# Designing a minibinder against a Clostridium metallo-endopeptidase

The target is an ImmA/IrrE family metallo-endopeptidase from Clostridium.

Target sequence: MKHYIKTEVNKIVKRYKTRDVYELIDKLDIILLKVPLHPSVNGMYQYFKRNKIIYLNDDLDTIMERHVLAHELGHAILHPKTNITYLESNTFYSKEKFEIAANTFEAELLIEDSLFDEYKHHTIEEMAAMENLPIELIKIKLKYI

Starting binder: MREEELRELLREALKDKDIDAMARLVVLVLRLFDPSDKNPELWKVLDEAVEKIIKEYRKRKRR

Here is the predicted structure of the unmutated complex.
């Protein structure tokens, strides 16, 4: 699973020449809607008549917004014809297969393996702060290395 | 929450052209209900709302 997801991330990054989640969403023609959602919902991915739609909670801070967008992009790439709600209670810790795959996609997209070489003399907390990444995402990446 | 109530709220959001309300209700319906059954009236209105959302998004993006 991890090798497949890493391969899909590399294909997209090579094709579109960016790891920026906002640029990828735009270049992939994914509909992004920032809307006032209930606090229990981080976002939702929907497929409808060949349209890929991300509903993003507009009350997220910048770090969480990037996390949720990269997570939802994972659904759009890995299992595009599935409708999935990303609940706040499941942030980083869902054991559901598609949610695990989306978190893995995000970790591969946002954290290159070589980034750990750059931060080899830093703590995980320092790396997270300097890269503007959730510390839990770095832990997910390390779990599969 | 009852499917009939959500359907009526969706129709009201469509009538008012309230894209944010449509999106909130779409998310709520898809979270709470399985599309595999039962209330074709709800799903017809939901599809109409999603179509309107897509049209408005693409209209704004073109500008």
């Amino acid at each position: 699973m991890k090798h497949y997801i890493k391969t899909e991330v590399n294909k997209i990054v090579k094709r579109y020449k960016t790891r920026d989640v906002y640029e990828l969403i735009d270049k992939l023609d994914i509909i992004l809607l920032k809307v006032p959602l209930h606090p229990s919902v981080n976002g939702m991915y929907q497929y409808f008549k060949r349209n890929k739609i991300i509903y993003l909670n507009d009350d997220l801070d910048t770090i969480m917004e990037r996390h949720v967008l990269a997570h939802e992009l994972g659904h759009a790439i890995l299992h595009p014809k599935t409708n999935i709600t990303y609940l706040e209670s499941n942030t980083f810790y869902s054991k559901e297969k598609f949610e695990i795959a989306a978190n893995t996609f995000e970790a591969e997209l946002l954290i290159e393996d070589s980034l750990f070489d750059e931060y080899k003399h830093h703590t995980i907390e320092e790396m997270a702060a300097m890269e503007n990444l959730p510390i839990e995402l770095i832990k997910i990446k390390l779990k599969y290395i | 929450m009852r499917e009939e109530e959500l359907r009526e709220l969706l129709r009201e959001a469509l009538k008012d052209k309230d894209i944010d309300a449509m999106a909130r209700l779409v998310v709520l319906v898809l979270r709470l209900f399985d599309p595999s059954d039962k209330n074709p009236e709800l799903w017809k209105v939901l599809d109409e709302a999603v179509e309107k959302i897509i049209k408005e998004y693409r209209k704004r993006k073109r500008r």

Every structure and binding effect described here is computed, not measured.

## Round 1

Q: Is p.Arg24Met/p.Arg31Tyr likely to harm binding?

A: No, it is predicted to help, and the pair becomes the template. Both mutations lie in binder helix 2. Met24 rests against target Pro36, as arginine did. Tyr31 gives up arginine's hydrogen bond to target Ser40 and contact with Val41, keeps Leu87 and reaches Thr85. Uncharged side chains may suit these largely nonpolar surfaces, though neither mutation can be credited alone.

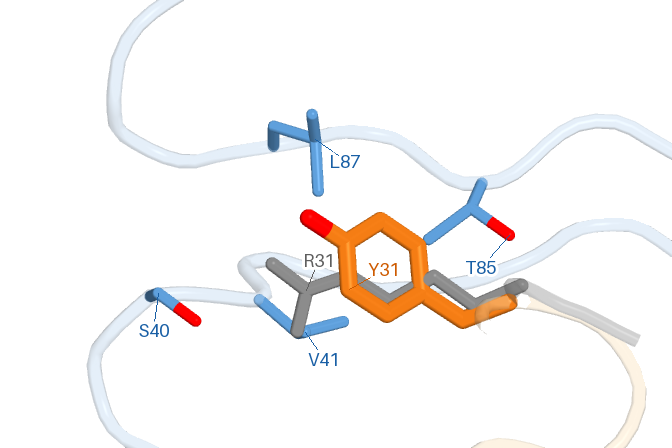
p.Arg31Tyr near target Ser40, Val41, Thr85 and Leu87, with the old side chain gray, the new one orange and target residues blue. Dashes in these pictures mark polar contacts in a single prediction; the text goes by what most predictions agree on, which may be fewer bonds.

## Round 2

Q: Is p.Ile54Asn/p.Arg58Lys likely to strengthen binding?

A: No, it is predicted to weaken it greatly, and no reliable pose emerges. In the template's helix 3, Ile54 nestles among target Ile31, Phe48, Asn51 and Ile53. Binder Arg58 forms a salt bridge with target Asp29, touches Ile31 and hydrogen-bonds to Asn51. Polar asparagine probably suits the greasy site poorly, while lysine keeps the charge but lacks arginine's branched hydrogen-bonding tip.

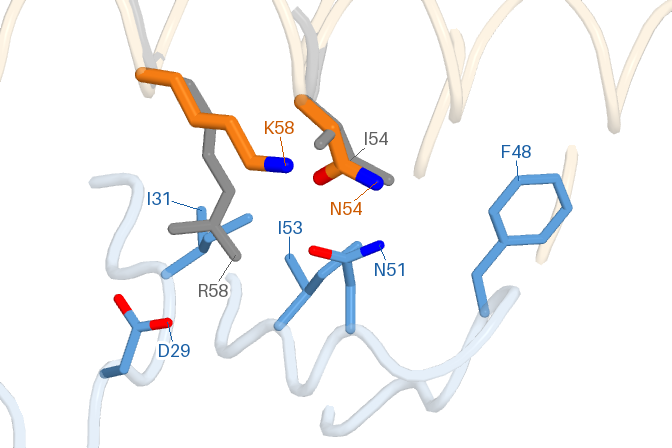
p.Ile54Asn/p.Arg58Lys laid onto the template's pose, with target Asp29, Ile31, Phe48, Asn51 and Ile53.

## Round 3

Q: What does p.Val50Thr/p.Lys61Arg do to affinity?

A: It leaves predicted affinity about the same, so the template stays. In helix 3, Thr50 keeps valine's contact with target Phe48 but loses Gln46, and Arg61 preserves the salt bridge to target Asp26. Conserving shape at one site and charge at the other seems sufficient.

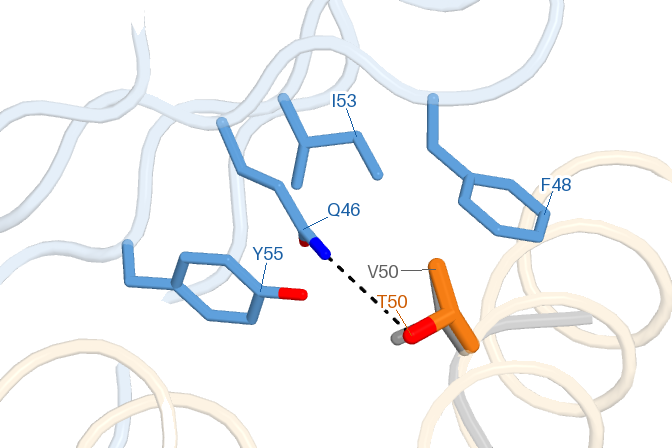
p.Val50Thr with target Gln46, Phe48, Ile53 and Tyr55.

## Round 4

Q: Would p.Tyr57Glu/p.Arg58Tyr compromise the binder's hold?

A: Yes, the modelled hold loosens. Glu57 keeps tyrosine's contact with target Ile31 and adds Leu33, but brings charge to nonpolar neighbours. Tyr58 retains only the hydrogen bond to target Asn51. The salt bridges from binder positions 58 and 61 to target Asp29 and Asp26 both vanish, a plausible cause.

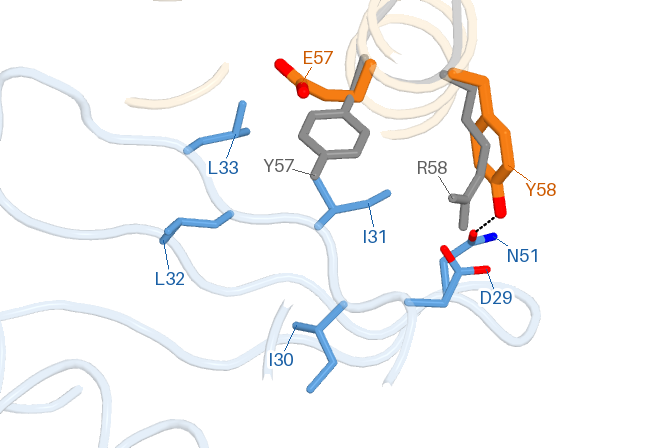
p.Tyr57Glu/p.Arg58Tyr with target Asp29, Ile31, Leu33 and Asn51.

## Round 5

Q: Is p.Asp20Leu/p.Leu32Gln likely to be harmful?

A: No, it is predicted to be beneficial, and both helix 2 mutations join the template. Asp20 lay against target Pro36, whereas Leu20 only grazes Lys34 and Val35. Binder position 32 makes no lasting target contact before or after.

Elsewhere, binder Met24 gains target Val35, binder Tyr57 gains target Leu33, and binder Tyr31 trades target Thr85 for Val41. Binder Leu30 loses target Gln46. The helices may settle more favorably, but the mutated residues' own contacts do not explain the gain.

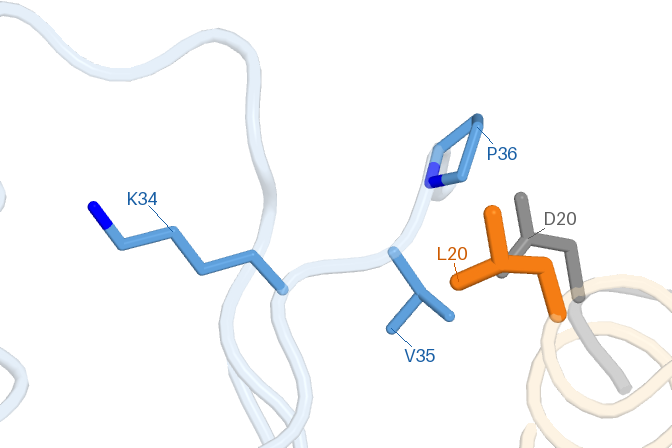
p.Asp20Leu with target Lys34, Val35 and Pro36.

## Round 6

Q: Should we expect p.Ala23Val/p.Glu51Pro to strengthen binding?

A: No, predicted binding is far weaker. Val23, in helix 2, meets target Val35 and Tyr55 as alanine did, but may crowd them. Pro51 still touches target Phe48, yet loses glutamate's salt bridge to Lys49 and could distort helix 3. Nearby, binder Asp47 loses target Phe48 and binder Val50 loses target Gln46.

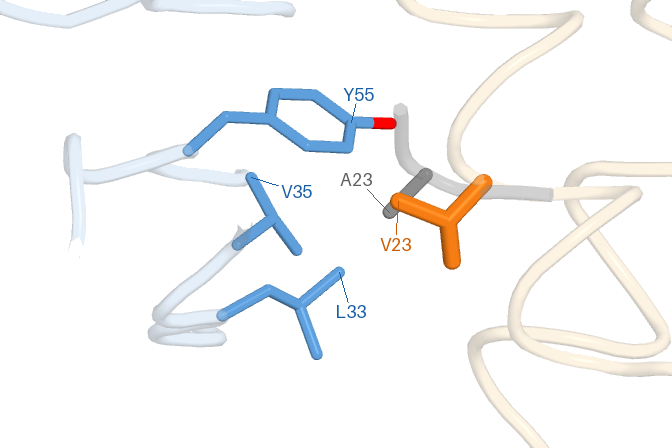
p.Ala23Val with target Leu33, Val35 and Tyr55.

## Round 7

Q: How does p.Ala23Pro/p.Glu51Gly affect affinity?

A: It reduces predicted affinity. Pro23 keeps the contacts with target Val35 and Tyr55, while Gly51 loses the bridge to target Lys49 and hardly reaches Phe48. Proline and glycine both tend to destabilize helices, which may add to the cost.

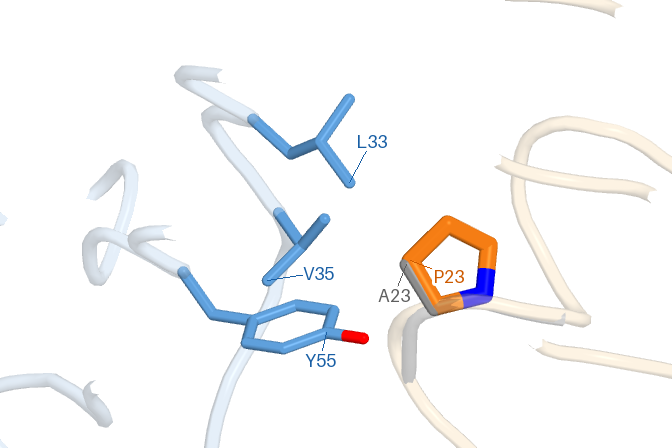
p.Ala23Pro with target Leu33, Val35 and Tyr55.

## Round 8

Q: Would p.Ala23Asp/p.Arg58Asn loosen the binder's grip?

A: Yes, severely in the prediction, which finds no dependable pose. Aspartate would put a charge where alanine meets target Val35 and Tyr55. Asparagine is short and neutral, so it cannot replace arginine's salt bridge to target Asp29.

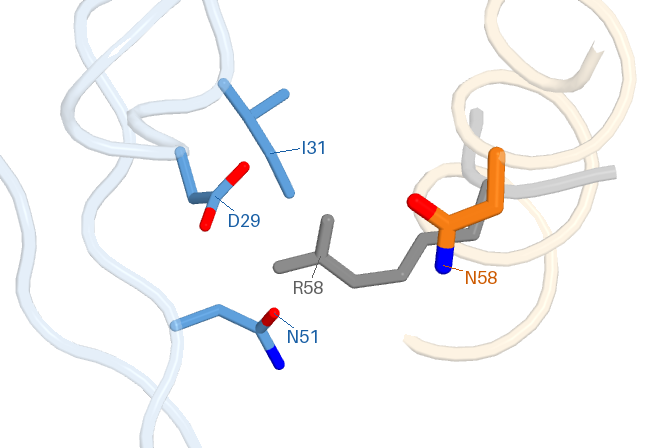
p.Arg58Asn with target Asp29, Ile31 and Asn51.

## Round 9

Q: Is p.Ile54Leu/p.Arg58Met likely to hurt binding?

A: Yes, the prediction is worse. Leu54 keeps target Phe48, Asn51 and Ile53 but loses Ile31. Met58 merely brushes target Ile31 and Asn51, and the bridges to target Asp29 and Asp26 disappear. Hydrophobicity apparently does not make up for the altered shape and missing charge.

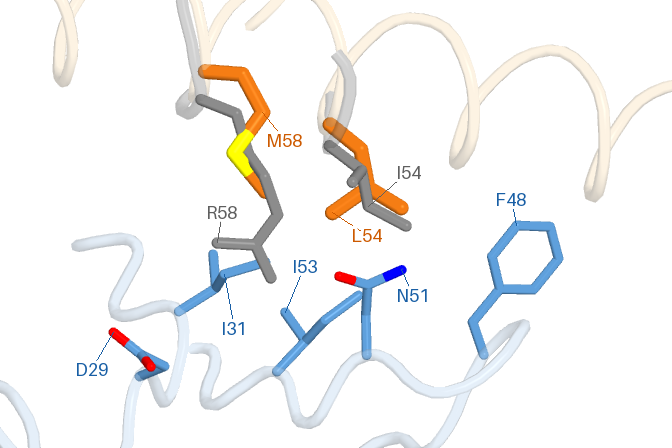
p.Ile54Leu/p.Arg58Met with target Asp29, Ile31, Phe48, Asn51 and Ile53.

## Round 10

Q: Is p.Ala23Val/p.Asp47Val likely to improve binding?

A: No, predicted binding falls sharply, with no trustworthy pose. In the template, Asp47 of helix 3 leans on target Phe48, and Ala23 on target Val35 and Tyr55. Both variants carrying Val23 fare badly, suggesting limited room there, though each has a second mutation.

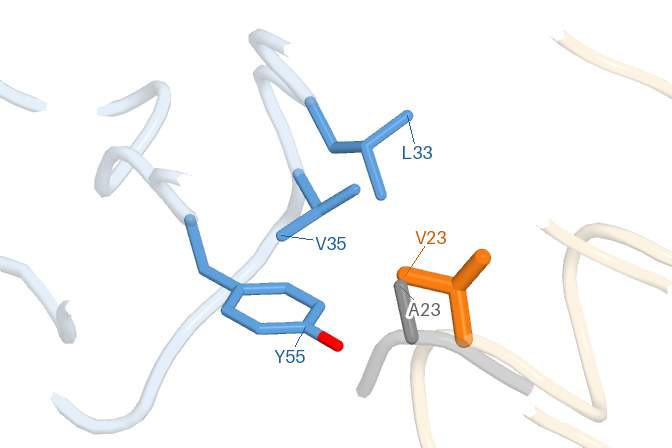
p.Ala23Val with target Leu33, Val35 and Tyr55.

## Round 11

Q: What does p.Asp47Trp/p.Arg58Gln do to affinity?

A: It greatly lowers predicted affinity, and the pose is unresolved. Tryptophan may be too bulky for aspartate's place beside target Phe48. Glutamine can form hydrogen bonds but offers target Asp29 no positive charge.

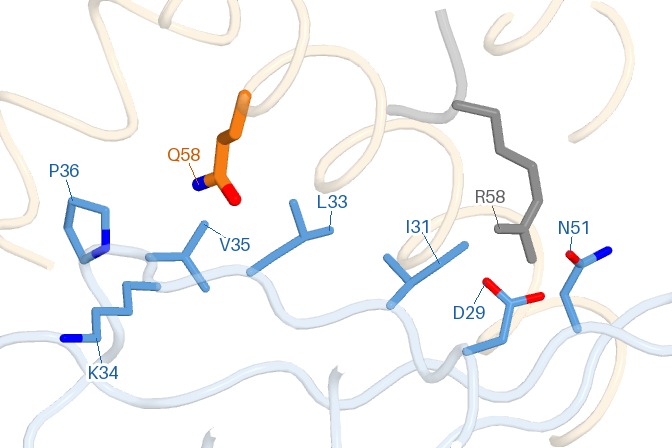
p.Arg58Gln laid onto the template's pose, with target residues including Asp29, Ile31 and Asn51.

## Round 12

Q: Would p.Ile54Val/p.Arg58Glu compromise the hold?

A: Yes, the computed hold is much weaker. Of isoleucine's four target partners, the smaller Val54 retains only a faint touch on Phe48. Glu58 makes no stable contact, perhaps repelled by target Asp29, and binder Tyr57 loses target Leu33.

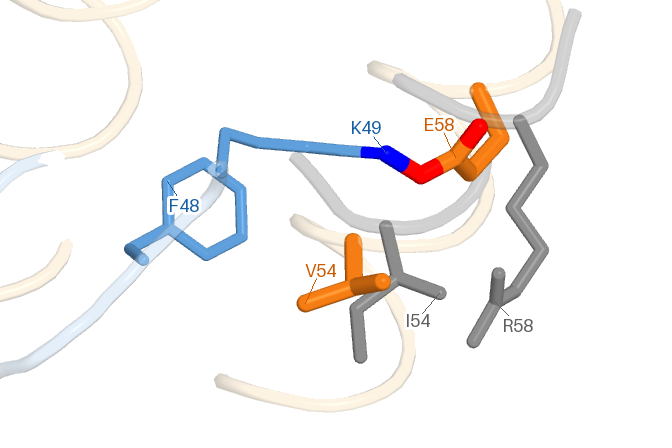
p.Ile54Val/p.Arg58Glu with the old binder laid onto the new pose, beside target Phe48 and Lys49.

## Round 13

Q: Is p.Val26Ser/p.Val50Tyr likely to be harmful?

A: Yes, it is predicted to be very harmful, leaving no credible pose. The template's Val26, in helix 2, only skims target Met44, Gln46 and Tyr55, so serine might mainly cost packing within the binder. At position 50, where valine meets target Gln46 and Phe48 and threonine is tolerated, tyrosine may be too large.

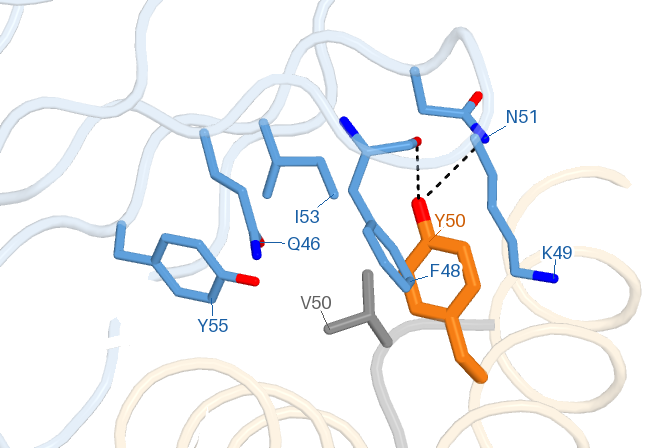
p.Val50Tyr with target residues including Gln46, Phe48, Ile53 and Tyr55.

## Round 14

Q: Is p.Asp47Lys/p.Ile53Trp likely to strengthen binding?

A: No, it is predicted to weaken it drastically, and placement is uncertain. Lysine reverses the charge beside target Phe48, not far from target Lys49. Binder Ile53, in helix 3, only lightly meets target Leu33 and Tyr55, but that need not mean a tryptophan fits.

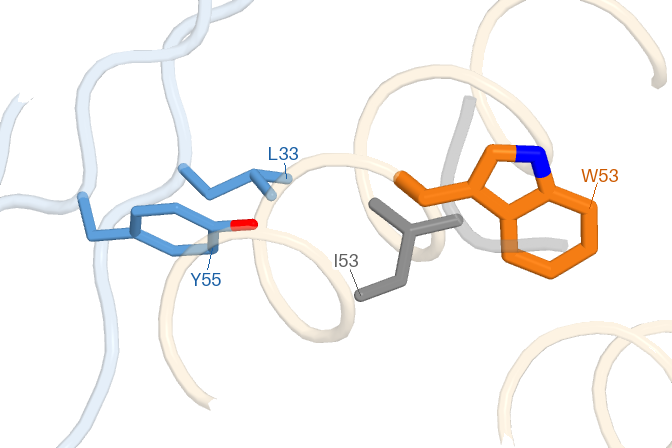
p.Ile53Trp laid onto the template's pose, with target Leu33 and Tyr55.

## Round 15

Q: What happens to affinity with p.Ile54Met/p.Lys61Arg?

A: Predicted affinity drops steeply, without a convincing pose. Arg61 bridges to target Asp26 in round 3 at no apparent cost, so suspicion falls on Met54. Its flexible, unbranched chain may not reproduce isoleucine's fit among target Ile31, Phe48, Asn51 and Ile53.

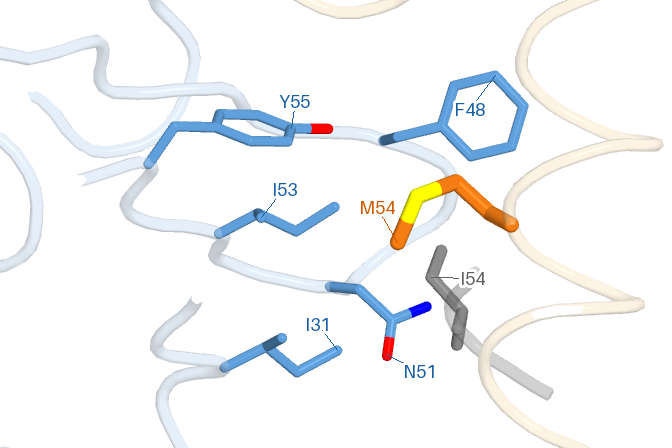
p.Ile54Met laid onto the template's pose, with target Ile31, Phe48, Asn51, Ile53 and Tyr55.

## Round 16

Q: Would p.Ile19Leu/p.Val26Tyr weaken the hold?

A: Yes, greatly, according to the prediction. Yet both helix 2 residues turn glancing contacts into firm ones: Leu19 with target Leu33, and Tyr26 with target Met44, Gln46 and Tyr55, including a hydrogen bond to Gln46. Binder Met24 loses target Val35. These contacts hardly explain so large a decline, though the ring's bulk may strain the fit.

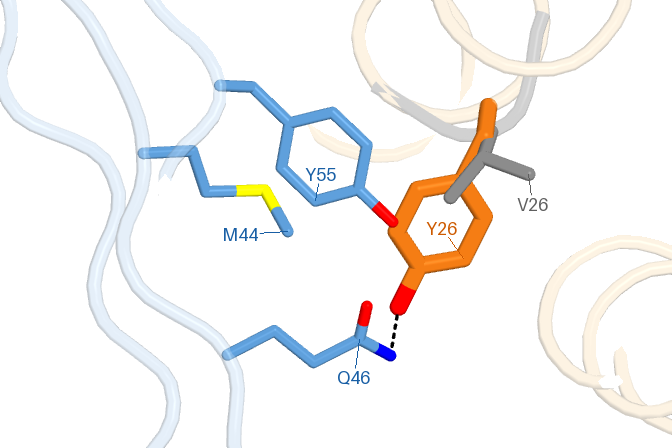
p.Val26Tyr with target Met44, Gln46 and Tyr55.

## Round 17

Q: Is p.Glu51Arg/p.Ile53Thr likely to harm binding?

A: Yes, it is predicted to be harmful. Arg51 still lies against target Phe48, but the salt bridge with Lys49 becomes a presumably repulsive meeting of positive charges. Thr53 keeps only a light touch on target Leu33, and binder Met24 loses target Val35.

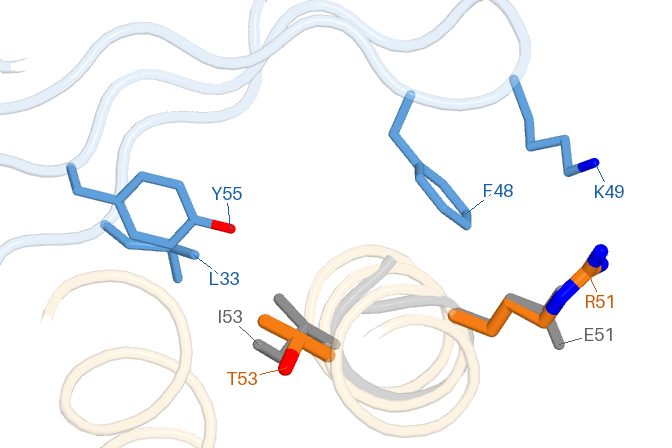
p.Glu51Arg/p.Ile53Thr with target Leu33, Phe48, Lys49 and Tyr55.

## Round 18

Q: Is p.Val26Thr/p.Tyr57Val likely to strengthen binding?

A: No, the prediction is roughly neutral, and the template stays. Thr26, shaped like valine, still skims target Gln46 and Tyr55. Val57 keeps tyrosine's contacts with target Ile31 and Leu33, so the aromatic ring seems dispensable.

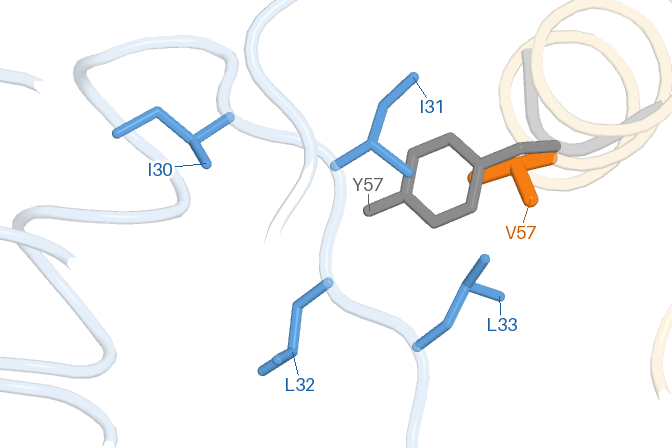
p.Tyr57Val with target Ile30, Ile31, Leu32 and Leu33.

## The final design

The best design comes from round 5 and carries p.Asp20Leu/p.Arg24Met/p.Arg31Tyr/p.Leu32Gln. It is predicted to bind far better than the start, with a confidently modelled interface.

Final binder: MREEELRELLREALKDKDILAMAMLVVLVLYQFDPSDKNPELWKVLDEAVEKIIKEYRKRKRR

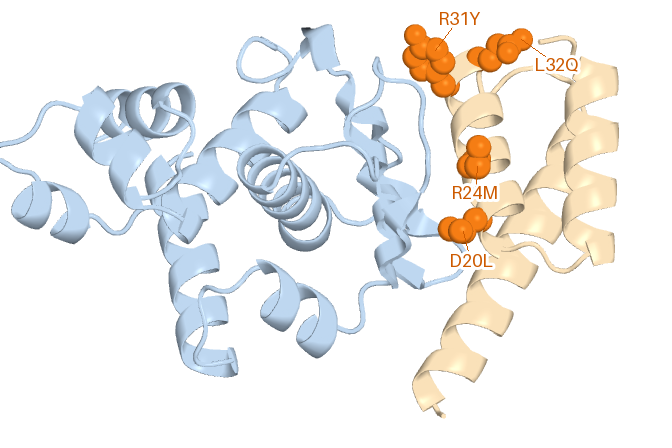
The final complex, with the target pale blue, the binder pale orange and side chains that differ from the start as orange spheres.

## What this target wants

Mutations come in pairs throughout, so preferences at single positions are inferences.

On binder helix 2, the predictions favor a largely nonpolar face. Small Ala23 fits against target Val35 and Tyr55, and Met24 covers target Val35 and Pro36. Val27 meets target Leu37 and Tyr55, Leu30 meets target Met44, and Tyr31 meets target Val41 and Leu87.

On helix 3, they favor Ile54 among target Ile31, Phe48, Asn51 and Ile53, with binder Asp47 and Val50 also against target Phe48. Binder position 57 accepts tyrosine or valine over target Ile31 and Leu33. Complementary charges complete the interface: binder Glu51 for target Lys49, binder Arg58 for target Asp29, and lysine or arginine at binder position 61 for target Asp26.

The predictions argue against enlarging binder Ala23, placing aromatic bulk at binder positions 26, 47, 50 or 53, putting proline or glycine in the helices, and removing or reversing the paired charges. Every variant that replaces binder Ile54 or Arg58 is predicted to bind less well, even when the substitute is chemically similar.